A glutamate on an exposed helix sits in the middle of this site, with leucines to one side and basic residues to the other. The target is the core-binding domain of the tyrosine recombinase XerC from Escherichia coli O1:K1 / APEC, and the binder is a nanobody. All complexes here are modeled, so the binding outcomes are predictions, not measurements.

Target sequence: TDLHTDVERYLRYLSVERQLSPITLLNYQRQLEAIIHFASENGLQSWQQCDVTMVRNFAVRSRRKGLGAASLALRLSALRSFFDWLV

Starting nanobody: QVQLQESGGGLVQPGGSLRLSCAASGFTFSHYSMYWVRQAPEKGLEWVSVILIGGSITYYADSVKGRFTVSRDNAKNTLYLQMNSLKPEDAAQYYCAKGNPDTPDIAHLVRGQGTQVTVSS

This is the structural model for those sequences.
Amino acid sequence: TDLHTDVERYLRYLSVERQLSPITLLNYQRQLEAIIHFASENGLQSWQQCDVTMVRNFAVRSRRKGLGAASLALRLSALRSFFDWLV
Amino acid sequence: QVQLQESGGGLVQPGGSLRLSCAASGFTFSHYSMYWVRQAPEKGLEWVSVILIGGSITYYADSVKGRFTVSRDNAKNTLYLQMNSLKPEDAAQYYCAKGNPDTPDIAHLVRGQGTQVTVSS
């Protein structure tokens, strides 16, 4: 179904339940928007289809777009937290 | 090709209200955060508001918090900004901008031509 519904629910969870700062939430939102765009470009229809190879390719693509190593680490950390939450 | 068309600006008295609209095309609107930014004469571009995918999570600059409300209609590919209790310092060219997950810099976001908001007594 719709990949962004799960991301939307996670962002709401972070906002309401974890009460993260506005700057932190904006950064999380940017990182999670990046993965949803990547997943859509690669034909994913569910997050269950996202495997370690796809995550590695996402990291490589992020570096090609100019993302620095520290920013990439934050992006991958956001992605891991999202997947842990999905259960 | 990304296209953003703002409308709804005009002249209003202090304390008045305006509702801005932004029609979007050329991209999957529902997959991106959307921004309102503004620029007053001889000033830099100022971030006003952002709304996340799905439309339920929003953030505002301190200068407009409590007075402005951003919303989106993903079925109509349209972004809105309801502006209440307008002040002279709100007068500016208002732009809608498409989020870019690879940069936080509002100056690098794709934006439309803008719509003018003028506040005078």
């Amino acid at each position: 179904t719709d990949l962004h519904t799960d991301v939307e629910r996670y962002l709401r969870y972070l906002s309401v339940e974890r009460q993260l700062s506005p700057i932190t939430l904006l950064n999380y939102q940017r990182q999670l928007e990046a993965i949803i765009h990547f997943a859509s470009e690669n034909g994913l229809q569910s997050w269950q289809q996202c495997d370690v190879t796809m995550v590695r390719n996402f990291a490589v693509r992020s570096r090609r777009k100019g993302l620095g190593a520290a920013s990439l680490a934050l992006r991958l950390s956001a992605l891991r937290s999202f997947f842990d939450w999905l259960v | 090709q990304v296209q953003l068309q703002e409308s709804g600006g005009g002249l209003v008295q202090p304390g008045g209200s305006l509702r801005l609209s932004c029609a979007a095309s050329g991209f999957t609107f529902s997959h991106y955060s959307m921004y309102w930014v503004r620029q007053a004469p001889e000033k830099g571009l100022e971030w006003v508001s952002v709304i996340l995918i799905g439309g339920s999570i929003t953030y505002y600059a301190d200068s407009v918090k409590g007075r402005f409300t951003v919303s989106r209609d993903n079925a109509k590919n349209t972004l809105y900004l309801q502006m209440n209790s307008l002040k002279p310092e709100d007068a500016a060219q208002y732009y809608c901008a498409k989020g870019n997950p690879d940069t936080p810099d509002i100056a690098h976001l794709v934006r439309g031509q803008g719509t003018q908001v003028t506040v005078s007594s």

Numbering runs sequentially along each chain, without an antibody scheme. The glutamate is target Glu33, which initially hydrogen-bonds to the backbone of binder Ser33 in CDR1. CDR2 lies against target Leu11, Leu26 and Gln29, while CDR3 reaches Lys65 and Arg75. Each variant is made from, and compared with, the best design so far.

Y32Q with T103Q is predicted to be neutral. Binder Tyr32 rests on target His37, while binder Thr103 only grazes target Arg30. The variant cannot be placed reliably, so the glutamines' contacts are unknown, and neither is kept.

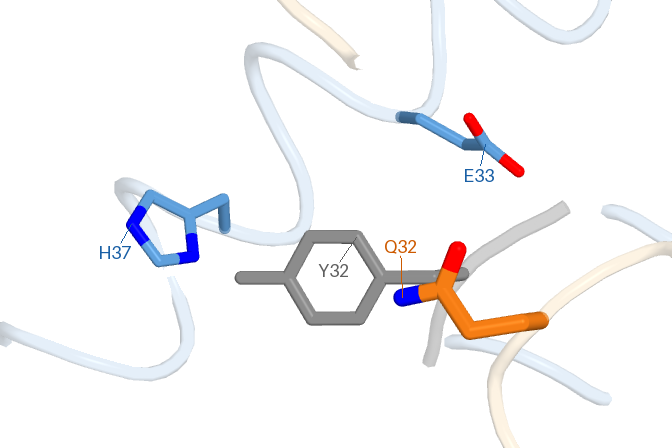
Y32Q beside target Glu33 and His37, with the old side chain gray, the new one orange and target residues blue. Dashes in these pictures mark polar contacts in a single prediction; the text goes by what most predictions agree on, which may be fewer bonds.

S33L with L52M ranks worse. Binder Ser33 lies close against the central glutamate, and binder Leu52 contacts target Gln29. Leucine may crowd the serine's space, but an uncertain pose and simultaneous substitutions leave the cause open.

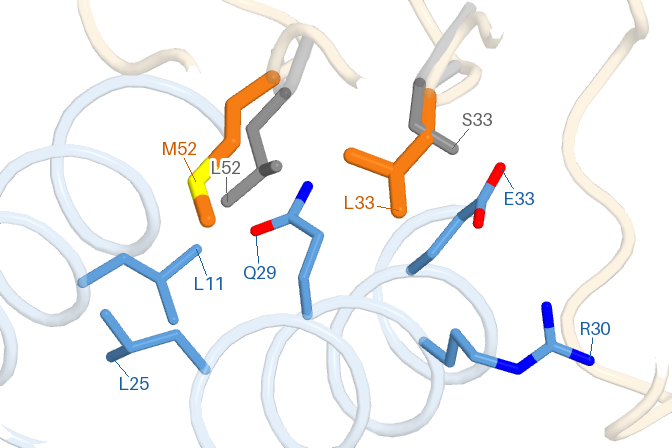
S33L and L52M with target Leu11, Leu25, Gln29, Arg30 and Glu33.

I57D is expected to reduce affinity. Ile57 in CDR2 leans on target Leu11, and a carboxylate would plausibly be costly to bury against that hydrocarbon. No dependable model of the variant confirms this.

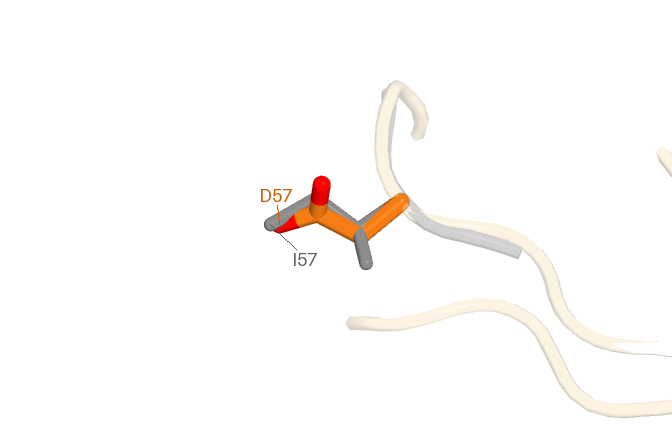
I57D with the old binder laid onto the new pose and no target residue near enough to draw.

H31T and Y32L together are predicted to bind worse. These CDR1 positions originally present rings to target His4 and His37, respectively. Losing those flat surfaces may matter, though the new arrangement is unresolved.

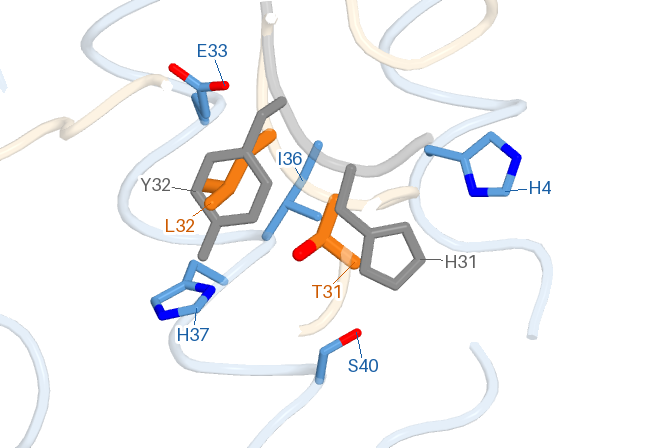
H31T and Y32L with target His4, Glu33, Ile36, His37 and Ser40.

Pairing Y32Q with P101L is predicted to be deleterious. Pro101 in CDR3 sits on target Glu33 and Ala34, and its backbone hydrogen-bonds to target Arg75. Since Y32Q appeared in a neutral pair, suspicion falls on losing the rigid proline, but P101L is not tested alone and the pose is uncertain.

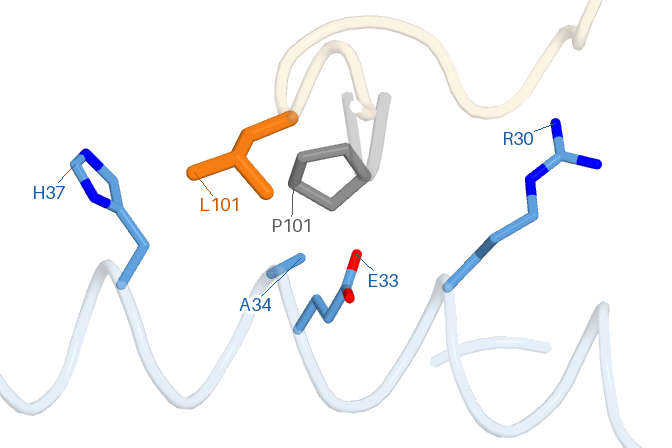
P101L with target Arg30, Glu33, Ala34 and His37.

L52S with I57V, still on the starting sequence, is expected to enhance affinity. Binder Ser52 retains the contact with target Gln29 and adds a hydrogen bond to Glu8, while binder Val57 stays on target Leu11. The CDR2 backbone at Ile53, Gly54 and Ser56 now also bonds to target Glu8, although binder Asp102 loses its salt bridge to target Lys65. Smaller side chains may let the loop settle around the carboxylate. Both substitutions are carried forward.

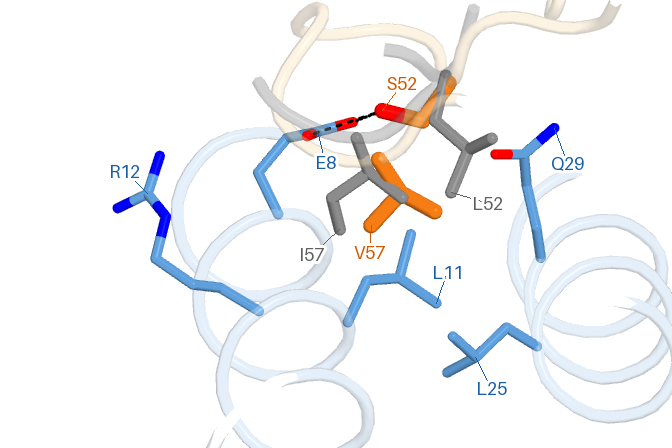
L52S and I57V with target Glu8, Leu11, Arg12, Leu25 and Gln29.

S30Q ranks about the same and is not kept. In CDR1, Gln30 lies against target His4, which the serine only brushed, but binder His31 loses its packing there. One contact seems to replace another.

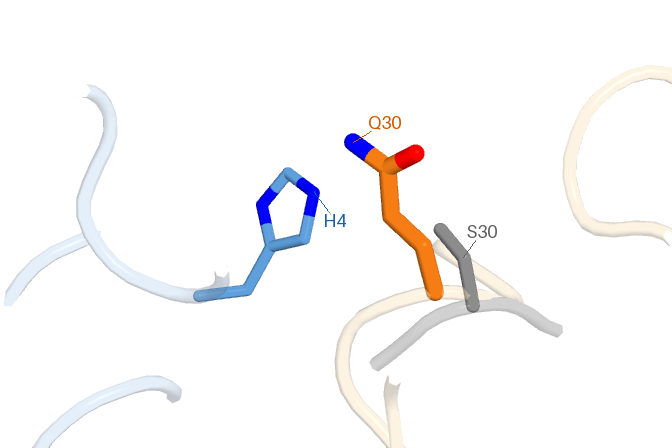
S30Q beside target His4.

H31Y is predicted to bind better. Binder Tyr31 gives up the histidine's hydrogen bond to target His4, but still touches that residue, preserves the backbone bond to target His37, and reaches Ile36 and Ser40. The larger ring probably helps by covering more of the helix. It joins the best design so far.

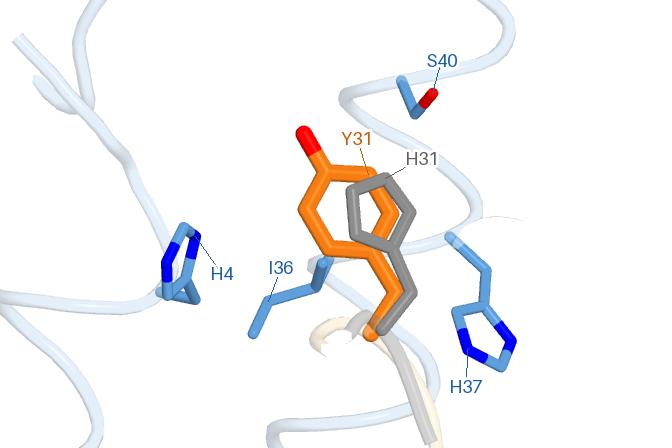
H31Y with target His4, Ile36, His37 and Ser40.

S33H is predicted to be deleterious. Like the serine, binder His33 bonds to target Glu33 through both backbone and side chain, and it also presses against Gln29 and Arg30. Nearby, however, binder Ser52, Ile53 and Tyr59 lose packing on target Gln29, Glu8 and Leu26, respectively. Despite some gains elsewhere, bulk here appears to displace its neighbors, so serine stays.

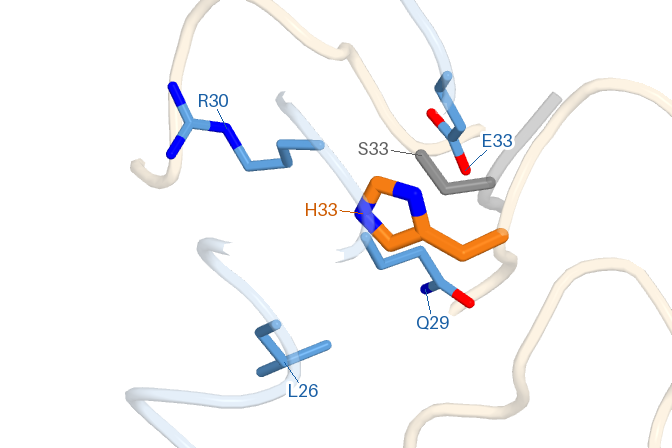
S33H with target Leu26, Gln29, Arg30 and Glu33.

The reversion V57I ranks worse. In the current models, either side chain contacts target Leu25 and Leu26. With isoleucine, binder Ser52 and Ile53 lose contacts with target Glu8, even as the salt bridge to target Lys65 returns. The extra carbon may shift CDR2, which suggests that valine contributed to the earlier paired gain.

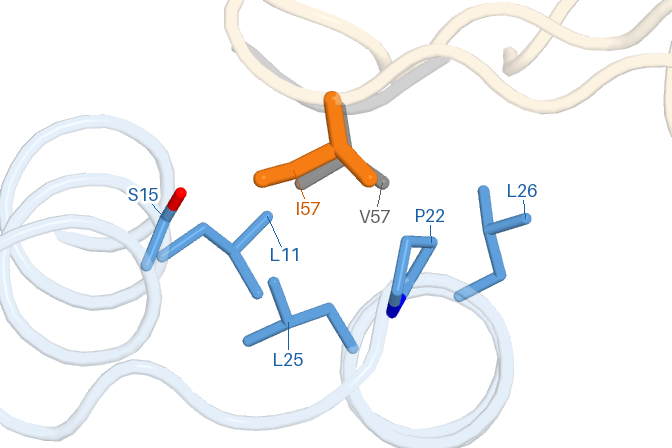
V57I with target Leu11, Ser15, Pro22, Leu25 and Leu26.

Y35S is expected to reduce affinity. Binder Tyr35 only skims target Arg30, and serine makes no persistent contact, so direct interactions explain little. Contacts shift in both CDR2 and CDR3, hinting that the ring supports the surrounding loops. Tyrosine is retained.

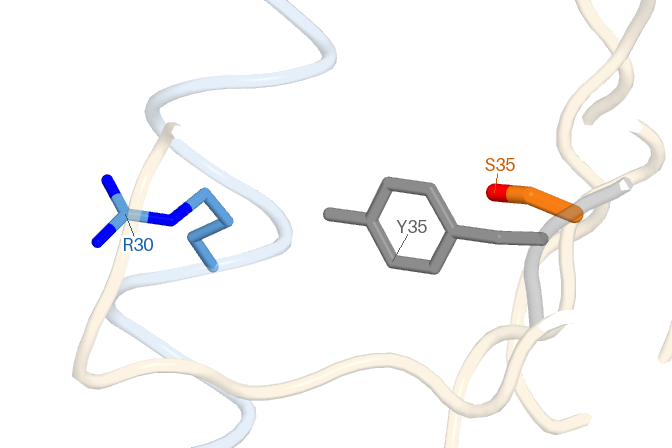
Y35S beside target Arg30.

T103E leaves predicted affinity about unchanged. Binder Glu103 remains at the fringe of target Arg30, as threonine was, and forms no salt bridge despite the opposite charges. A new hydrogen bond from binder Ser56 to target Arg12 brings no evident advantage, and threonine stays.

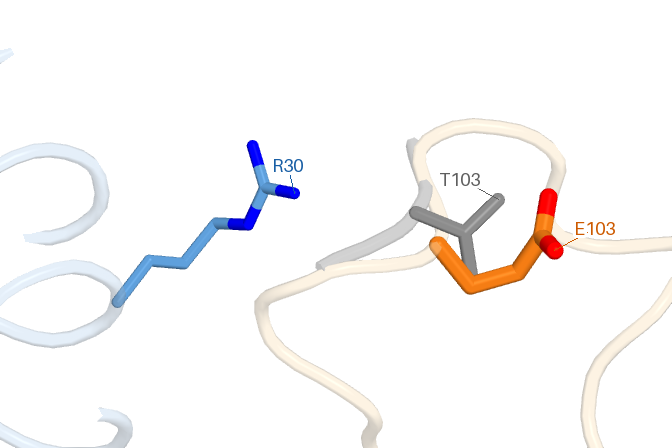
T103E beside target Arg30.

S52F is predicted to be beneficial. Binder Phe52 gives up serine's hydrogen bond to target Glu8 and spreads across Val7, Glu8, Leu11, Gln29, Glu33 and Ile36. Filling this partly hydrophobic surface between helices plausibly outweighs the lost bond. Binder Tyr35 also engages target Leu26 and Gln29, and framework Trp47 meets target Pro22. This becomes the best design so far.

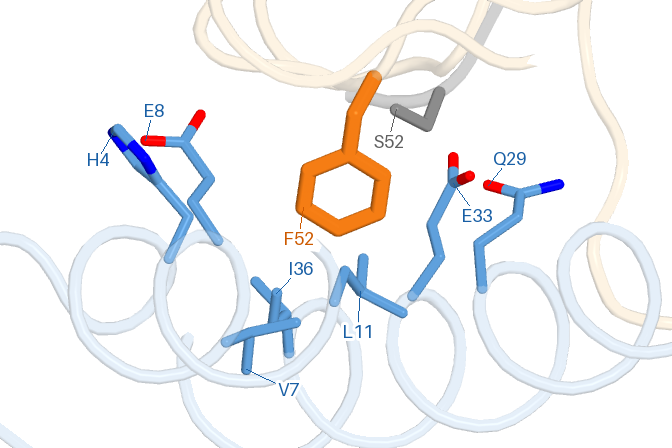
S52F with target Val7, Glu8, Leu11, Gln29, Glu33 and Ile36.

Y59W with T103Y ranks far worse. In CDR2, Tyr59 hydrogen-bonds to the backbone of target Leu11; tryptophan contacts Leu11, Ser15, Leu25 and Leu26 but loses that bond. In CDR3, Tyr103 trades threonine's backbone bond to target Arg30 for contact with Lys65. Binder Phe52 and Ile53 also come away from target Ile36. The larger rings may disturb the overall fit, though neither can be blamed alone.

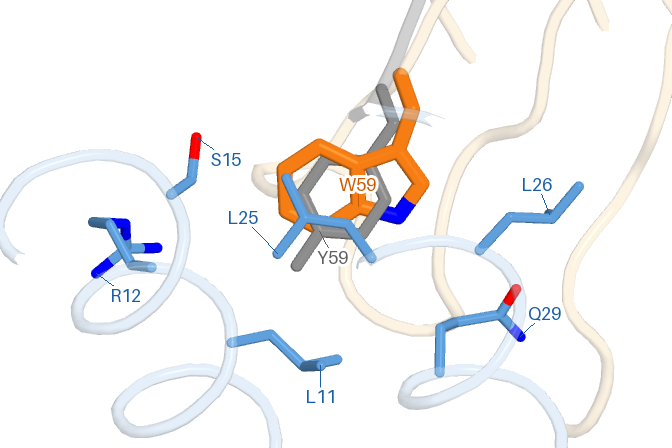
Y59W with target Leu11, Arg12, Ser15, Leu25, Leu26 and Gln29.

D102W is predicted to be neutral. Binder Asp102 forms a salt bridge with target Arg75 and touches Lys65 and Leu67, whereas tryptophan lies across Ala34, Phe58, Arg61, Ser62 and Lys65. Broader packing apparently offsets the lost charge pair without improving on it, and aspartate remains.

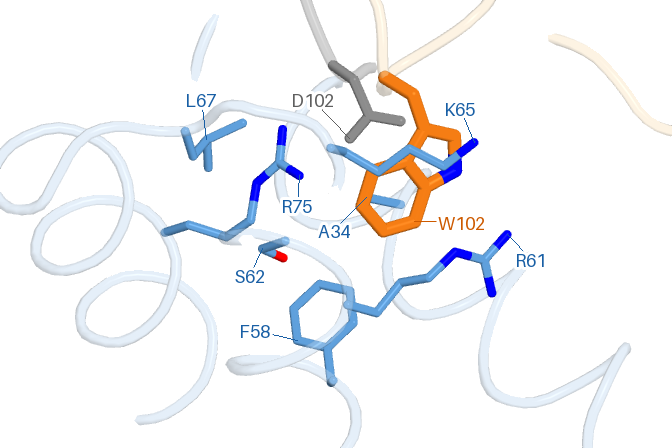
D102W with target Ala34, Phe58, Arg61, Ser62, Lys65, Leu67 and Arg75.

S33L with F52L is predicted to bind far worse. The pair removes both the hydroxyl that bonds to target Glu33 and the ring spanning target Val7, Leu11 and Ile36, and no trustworthy pose emerges. The result fits a preference for a small residue at binder position 33, but either loss could contribute.

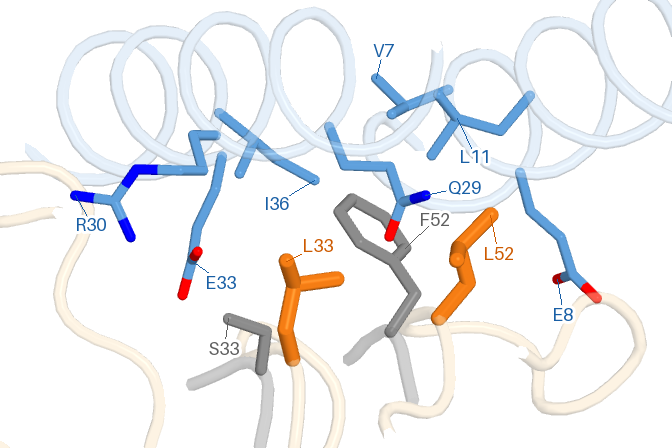
S33L and F52L with target Val7, Glu8, Leu11, Gln29, Arg30, Glu33 and Ile36.

G54K is expected to enhance affinity. Gly54 in CDR2 offers a backbone hydrogen bond to target Glu8, while lysine instead lies along His4 and Glu8. Added surface and a positive charge near the carboxylate may both help, although no salt bridge is modeled. Lysine is carried forward.

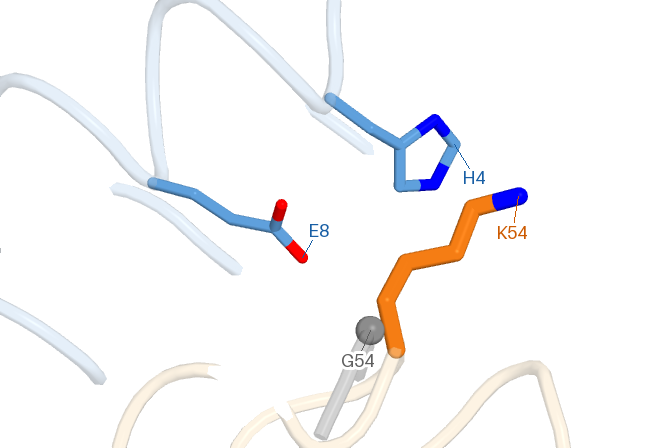
G54K with target His4 and Glu8.

T103S with L109A is predicted to be strongly deleterious. Binder Ser103 makes a backbone bond to target Arg30, which threonine hardly touches in this model, and neither residue at position 109 holds a target contact. Binder Pro101 loses its own backbone bond to Arg30, and binder Phe52 and Tyr59 lose some packing. Direct contacts hardly explain so large a drop; Leu109 may support CDR3 from within the nanobody.

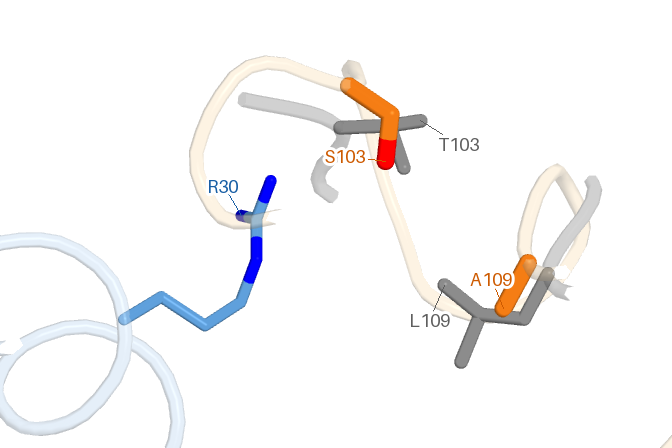
T103S and L109A with target Arg30.

The overall best design carries H31Y, L52F, G54K and I57V. It ranks far better than the start, and its interface is modeled with confidence.

Final nanobody: QVQLQESGGGLVQPGGSLRLSCAASGFTFSYYSMYWVRQAPEKGLEWVSVIFIKGSVTYYADSVKGRFTVSRDNAKNTLYLQMNSLKPEDAAQYYCAKGNPDTPDIAHLVRGQGTQVTVSS

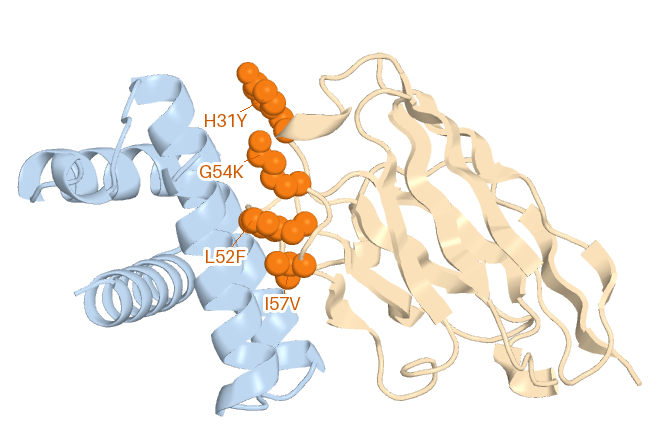
The final complex, with the target pale blue, the binder pale orange and side chains that differ from the start as orange spheres.

The predictions favor a binder whose CDR2 covers the hydrophobic surface around target Leu11 while satisfying nearby Glu8. That means an aromatic phenylalanine at binder position 52, lysine at 54 and a compact valine at 57, with Ser56 hydrogen-bonding to target Glu8 and Arg12, and binder Tyr59 to the Leu11 backbone. In CDR1, they favor tyrosines at 31 and 35 and a small serine at 33 facing target Glu33. In CDR3, Pro101 holds against the central helix, while position 102 accepts either aspartate paired with target Arg75 or a broadly packed tryptophan.

The models argue against bulk at binder position 33, aspartate or isoleucine at 57, and trimming Tyr35 to serine. Replacing Tyr59, Pro101 or Leu109 also looks risky, though that evidence comes only from paired substitutions. Added contact appears to be worth little on this target when it loosens the fit of neighboring residues.